Side-chain replacements in a nanobody directed at a PIN domain

The target is a PIN domain-containing protein, or possibly one domain of it. The binding site combines helical residues with two stretches of loop, and presents several lysines alongside aromatic side chains and exposed backbone. The binder is a 112-residue nanobody. All structures and effects described here come from computation, and none from experiment.

Target sequence: MDNRVFLDTNYFIDAIHRKPEKNILEALIGYAAYVSPISVPIYCYLFKIEVPNDNLSIQIEKFRFVDLTREILEKAVSGPTKDLEDNIQLHSAAEAECDYFLTNDEELLKMKFFGKTKIASKLSDNYS

Starting binder sequence: EVQLVESGGGLVQAGGSLRLSCVASGILSEDDQFAWYRQPPGNERDWVATIAEGGYNIADSVKGRFTVSRDNAKNTLYLQMNSLEPEDTATYYCWDNEEAIWGQGTLVTVSS

Backbone model:
Amino acid sequence: MDNRVFLDTNYFIDAIHRKPEKNILEALIGYAAYVSPISVPIYCYLFKIEVPNDNLSIQIEKFRFVDLTREILEKAVSGPTKDLEDNIQLHSAAEAECDYFLTNDEELLKMKFFGKTKIASKLSDNYS
Amino acid sequence: EVQLVESGGGLVQAGGSLRLSCVASGILSEDDQFAWYRQPPGNERDWVATIAEGGYNIADSVKGRFTVSRDNAKNTLYLQMNSLEPEDTATYYCWDNEEAIWGQGTLVTVSS
């Protein structure tokens, strides 16, 4: 069974733009990497990325996207956190049955799990 | 439609114990995932425990004092709280992860 990994928006940005030296994409080899479609417009807004953009097109092809459905939005509005964007991403990871949710957000890391999805900052030390 | 109802809260002295119940109504999946959260007065809602198929996890702040369990025959989740401290004073909520719904909450007050 393939290990499925969901990246939050900041982790996604770090993978493709902000921190390429961390070799995040290399560490994801052998995993199915998932993101929310909402991460792309957030990235473009924050970094003033204009479209059309060939490099962006190439980067997003490296990931699987979890469709942002009305069902996910309705769940995200309900919780469990106060941050709608975080909730969208958590429920998206659950919908895609991801084994891991990668983030550096300390409040999310304190939750340890969202359902069966493990919330972690790294992949390599999470097997038991 | 799934509804969650918490009960078992109340006033207890420090060092005491309480058992909270969350009764789920409606049609539930066996692999549905539930959690307990708590909201101390004037603070944000904090995760306490999760129970799902195959296991459970407890927040570090209450590990060793709280345990979580599920009785599928009664569609009821339990939070056993031992060695209660005043910092455990909060409204305790049940959360159904897949349905994305909250219960109404049950208040726990721990006096010193």

Numbering is sequential along each chain and follows no antibody scheme. In the starting model, binder W95, Y37 and W102 gather around target P80, while CDR3 residues E98 and A100 meet target K75. Binder Q33, W47, N57 and N97 cover the target segment from M111 to K116, and binder E44 and D60 form salt bridges with target K82 and K112, respectively. Replacements are always in the binder, and each variant is built on and compared with the incumbent, the best design up to that point.

1. A100L in CDR3 is predicted to be strongly unfavorable for binding. The original alanine rests against target K75, and its backbone hydrogen-bonds to target S78. With leucine, no reliable binding pose emerges, which suggests too little room for the larger side chain. The starting design remains the incumbent.

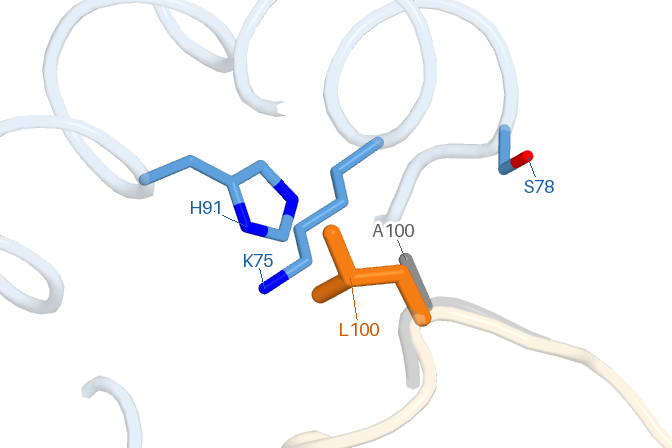
A100L beside target K75, S78 and H91, with the variant laid onto the earlier pose, the old side chain gray, the new one orange and target residues blue. Throughout, dashed lines are the polar contacts of just the one model drawn; the description keeps to bonds found in a majority of the models.

2. The D31F, W95F, N97F variant is predicted to engage the target far less strongly than the incumbent, and is dropped. In the incumbent, CDR1 residue D31 grazes target K116, while in CDR3, W95 spans target S78, G79, P80 and H91 and N97 meets target F114. The variant cannot be placed reliably. Phenylalanine might cover less surface than W95 or crowd position 97, but these effects are not separated.

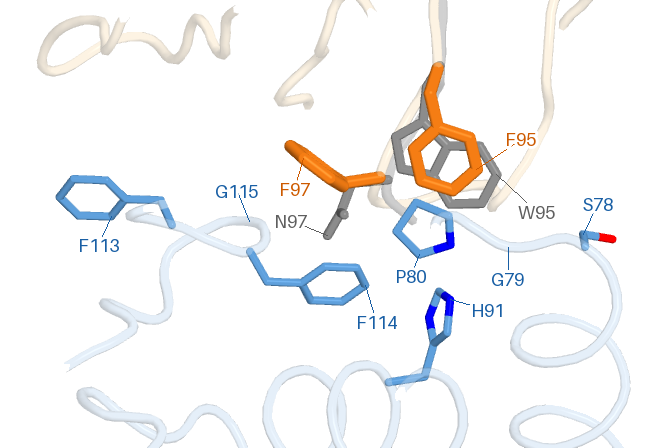
W95F and N97F with target S78 to P80, H91 and F113 to G115.

3. With D31W, E98W and A100Y, the binder is expected to fall far short of the incumbent, which stays. Large aromatics replace D31 near target K116 and the two CDR3 residues that meet target K75, and the pose becomes uncertain. Crowding at position 100 would fit variant 1, although the loss of acidic groups near lysines may also matter.

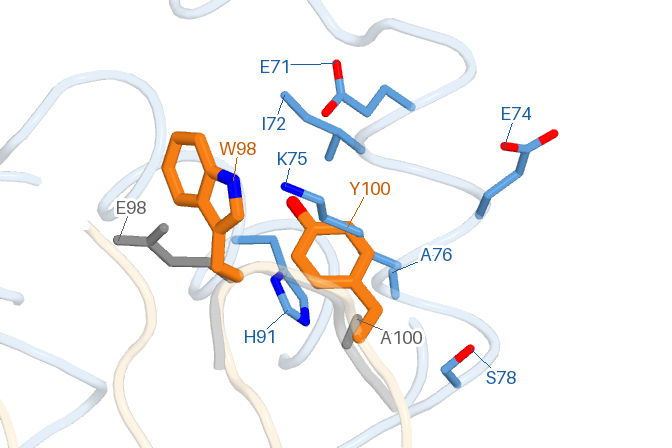
E98W and A100Y laid onto the earlier pose, near target E74, K75, S78 and H91.

4. N57Y in CDR2 is predicted to be neutral for binding. Asparagine and tyrosine both lie against target F113. The position evidently has room for a ring, but the aromatic pairing brings no apparent benefit, and N57 is retained.

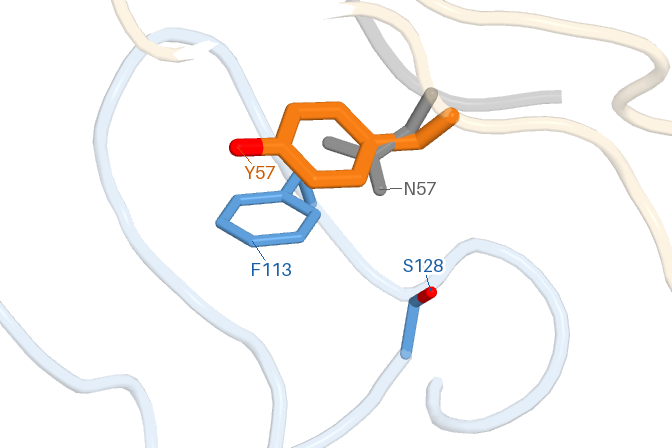
N57Y with target F113 and S128.

5. The Q33A, Y56T, I58L variant is predicted to engage the target more strongly, and becomes the incumbent. In CDR1, A33 keeps the contact with target G115 but gives up the glutamine's hydrogen bond to the target K116 backbone, while the backbone of binder D31 gains a bond to K116. In CDR2, position 56 has no lasting contact before or after, and the L58 backbone newly bonds to target K112. A smaller residue at 33 may let CDR1 settle closer, though no replacement can be credited alone.

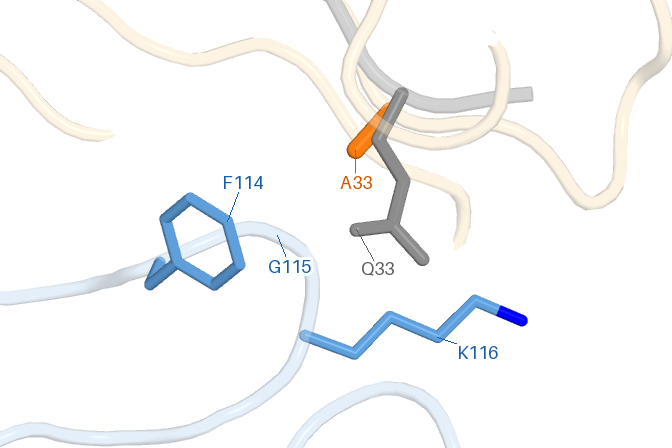
Q33A with target F114, G115 and K116.

6. With A100E, the binder is expected to perform far below the incumbent, so alanine stays. A100 still lies against target K75, where a glutamate could in principle form a salt bridge. The model instead finds no dependable pose, suggesting that complementary charge cannot make up for the added size.

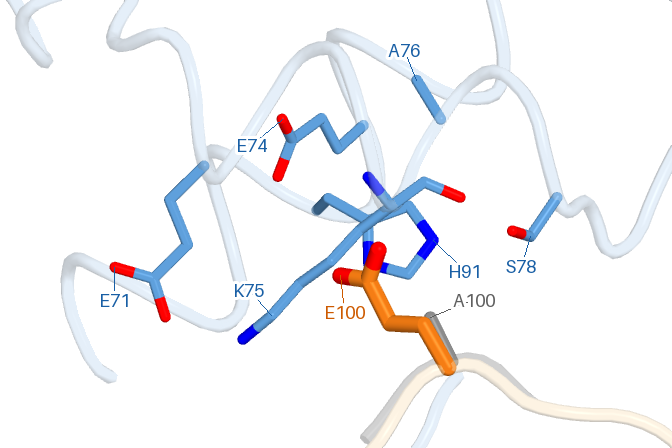
A100E laid onto the earlier pose, near target E71, E74, K75, S78 and H91.

7. A100V is predicted to be strongly unfavorable for binding and is discarded. Valine adds only two methyl groups to the alanine beside target K75, yet the pose is again unresolved. Together with leucine and glutamate, this points to a tight steric limit at position 100, whatever the polarity.

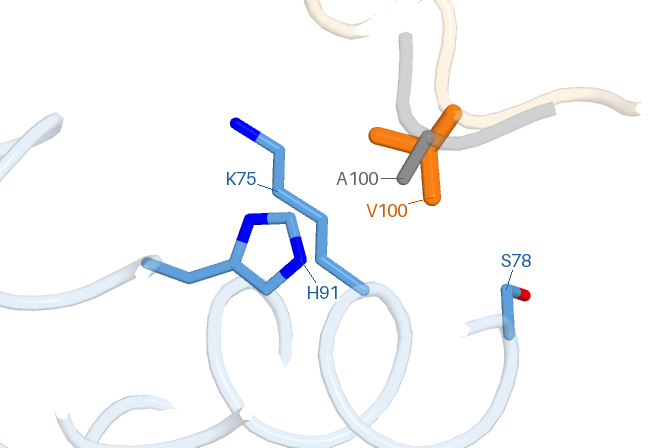
A100V with target K75, S78 and H91.

8. The G55E variant is predicted to bind more strongly than the incumbent and takes its place. Neither residue at this CDR2 position touches the target consistently, although nearby binder E53 gains contact with target K116. The contacts offer no direct explanation; a change in loop shape or general attraction to the lysine-rich site is possible.

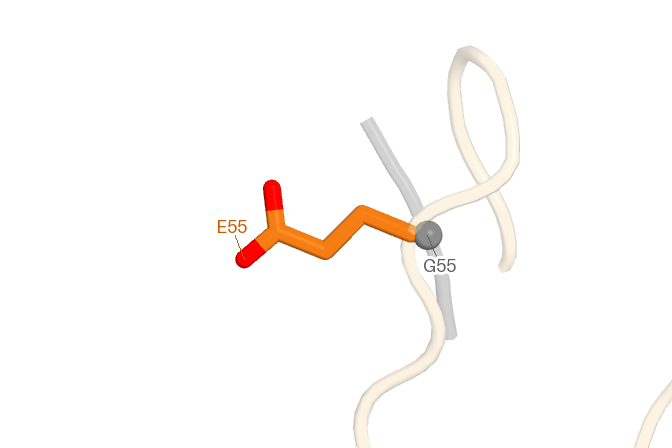
G55E, with no target residue close enough to be drawn.

9. With A52R, N57G and E99N, the binder is expected to underperform the incumbent, and the set is dropped. In CDR2, R52 reaches target K116 and bonds to the target G115 backbone, both of which alanine only brushed. G57 loses target F113 and just grazes target K112, while CDR3 position 99 remains without a stable contact. The pose shifts: binder D31 trades its backbone bond to K116 for a salt bridge, W47 moves from K112 to target K110, and E53 leaves K116. The new contacts apparently fail to offset the losses.

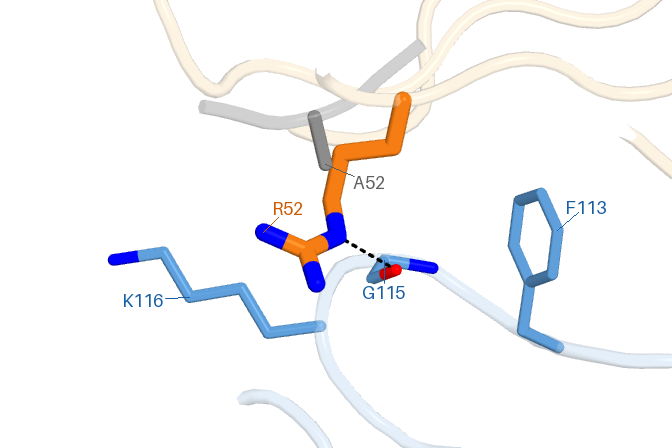
A52R with target F113, G115 and K116.

10. The combination S29D, L58Y and N97D is predicted to be unfavorable for binding and is not kept. CDR1 position 29 makes no sustained contact either way. Y58 loses the backbone bond to target K112, and D97 keeps target F114 and the bond to the target G115 backbone but otherwise lies less closely against G115. Binder D31 also loses its bond to target K116, and W95 its contact with target H91. The decline may reflect this general loosening.

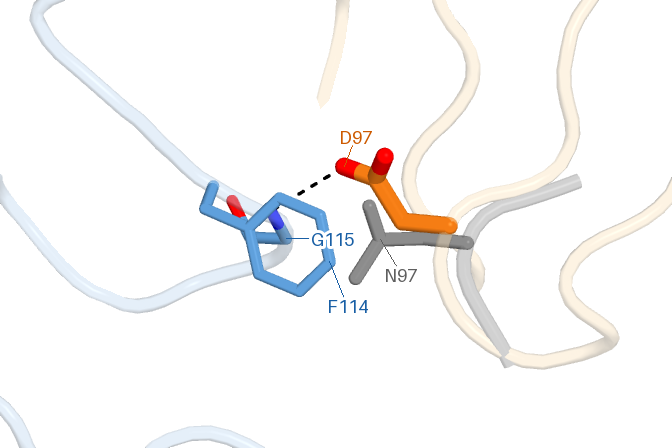
N97D with target F114 and G115.

11. The A33F, L58E, A100D variant is predicted to engage the target far less strongly than the incumbent, which is retained. It enlarges the alanines facing target G115 and K75 and places a charge on the residue whose backbone bonds to target K112. No credible pose results. Given the single replacements at position 100, A100D could suffice, so little is learned about the others.

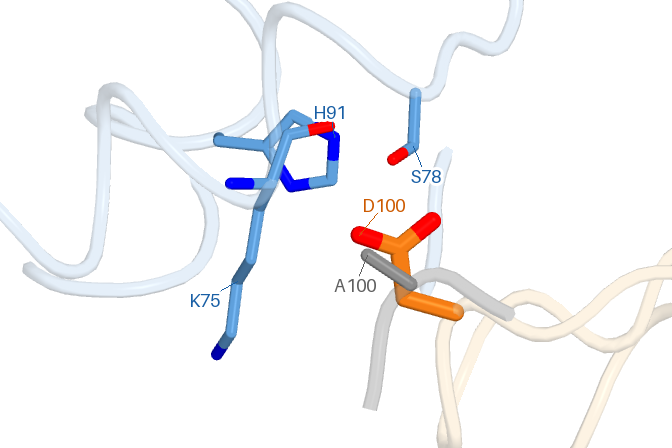
A100D with target K75, S78 and H91.

12. With E53R in CDR2, the binder is expected to track the incumbent closely, and E53 stays. Arginine still lies against target K116, but a salt bridge gives way to neighboring positive charges. The lack of a penalty suggests that this particular bridge contributes little, perhaps because flexible side chains in water can adjust.

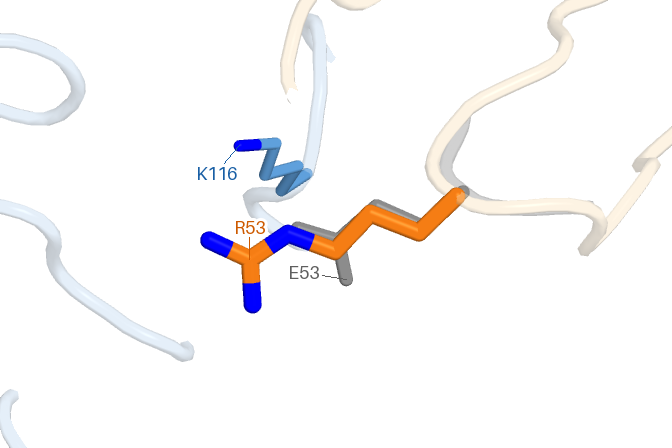
E53R with target K116.

13. D31G, T50N and N97I together are predicted to be strongly unfavorable for binding and are discarded. G31 loses the backbone bond to target K116. I97 still touches target F114 and G115 but lacks a polar group to bond with the G115 backbone. In CDR2, N50 bonds to the backbone of target F113, which threonine only skimmed. Binder W47 gains target K110, while L58 loses target K112 and W95 loses target H91. The lost hydrogen bonds are a plausible cause, though none is isolated.

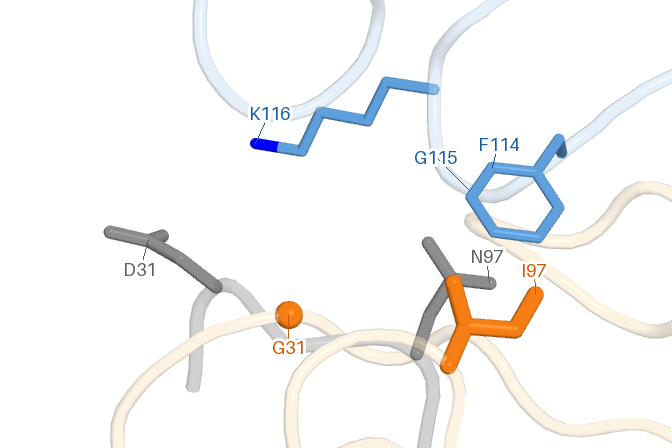
N97I and D31G with target F114, G115 and K116.

14. The D32S, A52R, N97D variant is predicted to engage the target more strongly and becomes the incumbent. In CDR1, S32 meets target G115, where aspartate had no stable contact. R52 lies against target F113, and D97 preserves the asparagine's contacts, including the bond to the G115 backbone. Binder A33 gains a backbone-to-backbone bond with G115, and D31 exchanges its backbone bond to target K116 for a salt bridge. Binder W47 leaves target K112, and E53 leaves K116. A closer fit of CDR1 may explain the gain. A52R and N97D each appeared in a poorer variant, so neither guarantees improvement.

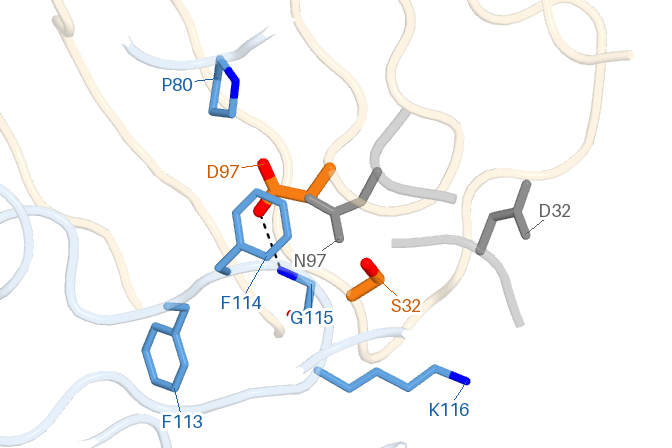
N97D and D32S with target P80 and F113 to K116.

15. With E98D, the binder is expected to underperform the incumbent, so glutamate is kept. E98 now both bonds through its backbone to target K75 and forms a salt bridge with target K116. Aspartate retains the first interaction but loses K116, and a new bond from binder N57 to the target K110 backbone does not compensate. Since the charge is unchanged, the shorter reach is the likely cause.

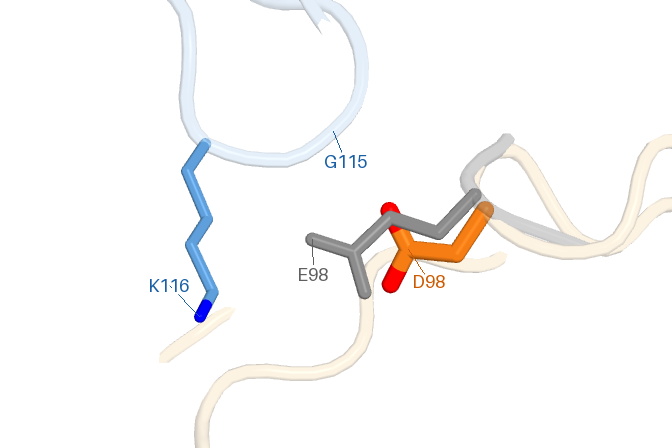
E98D with target G115 and K116.

16. S29Y, A33S and N57D together are predicted to be strongly unfavorable for binding, and the incumbent stands. Y29 loses the serine's faint contact with target K116. S33 still touches target G115 but loses the backbone bond to it and the contact with target F113. D57 keeps target K112 and adds F113. Elsewhere, binder S32 leaves G115, E55 leaves F113, D60 loses its salt bridge with target K110, and K63 approaches the like-charged K112. The fit appears broadly disturbed, with no single cause established.

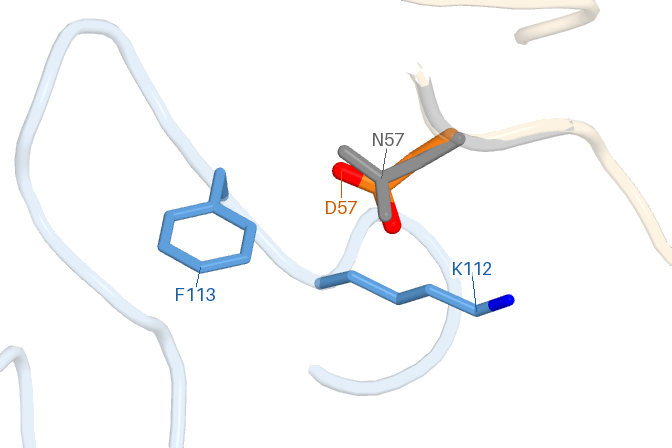
N57D with target K112 and F113, the old binder laid onto the new pose.

17. The S32N, N57A, L58Y variant is predicted to bind about as strongly as the incumbent and is not adopted. N32 only brushes target G115, while A57 keeps target K112 and adds target M111. Position 58 has no lasting contact in either design, so tyrosine has no bond to disrupt here, unlike in variant 10. Small gains and losses may cancel.

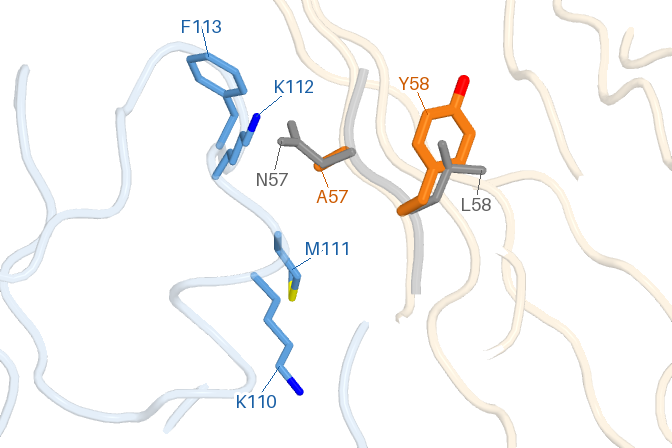
N57A and L58Y with target K110 to F113.

18. With N57Y, D97S and A100Q, the binder is expected to fall far below the incumbent, which stays. The replaced residues face target K112, F114 and G115, and K75, respectively, and the variant has no trustworthy pose. N57Y was tolerated in an earlier background, so suspicion falls on the enlargement at 100 and possibly the shortening at 97.

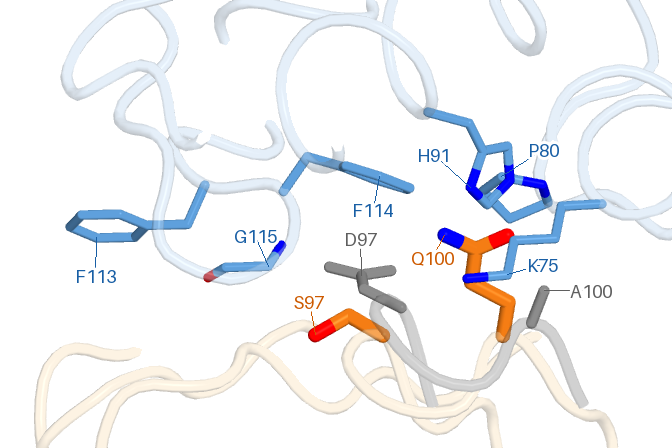
D97S and A100Q laid onto the earlier pose, near target K75, P80, H91 and F113 to G115.

19. E55Q, D97S and E98Q together are predicted to be strongly unfavorable for binding and are dropped. Q55 keeps the contact with target F113. S97 retains target F114 but loses target G115 and the bond to its backbone. Q98 loses the salt bridge with target K116 and the backbone bond to target K75, making only glancing contacts. Binder S32 also leaves G115, while T50 gains a bond to the target M111 backbone and W95 regains target H91. Removing these acidic groups plausibly loosens the hold on G115 and K116, consistent with variant 15.

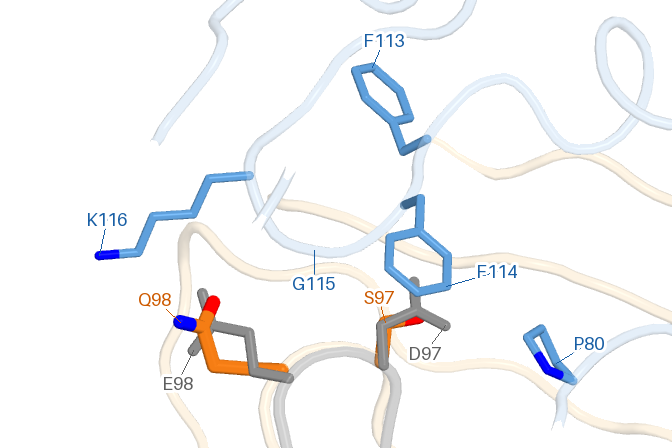
D97S and E98Q with target P80 and F113 to K116.

The best design overall is variant 14, which carries D32S, Q33A, A52R, G55E, Y56T, I58L and N97D. Its interface is modelled with confidence, and its predicted binding is far better than that of the starting design.

Final binder sequence: EVQLVESGGGLVQAGGSLRLSCVASGILSEDSAFAWYRQPPGNERDWVATIREGETNLADSVKGRFTVSRDNAKNTLYLQMNSLEPEDTATYYCWDDEEAIWGQGTLVTVSS

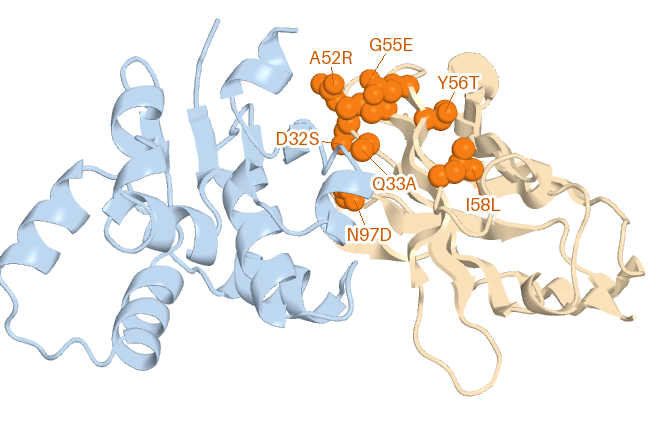
The final complex, with the target pale blue, the binder pale orange and side chains that differ from the start as orange spheres.

The predictions favor a binder that fits closely along target F113 to K116. Small residues at binder positions 32 and 33 lie against G115, a hydrogen-bonding aspartate or asparagine at 97 meets its backbone, and R52 and E55 contact F113, although most of these were assessed only in combination. Target K116 is best served by acidic partners, with D31 on hand and the full length of glutamate at 98; the charge at 53 appears to matter little.

Across the rest of the site, the favored design keeps aromatic Y37, W95 and W102 around target P80, W47 against target K110 and M111, and acidic E44 and D60 opposite target K82 and K110. None of these was varied alone. Position 57 tolerates tyrosine or alanine in some backgrounds. The predictions argue against shortening E98, against combinations that give up the hydrogen bonds to target G115, and most clearly against anything larger than alanine at position 100, beside target K75.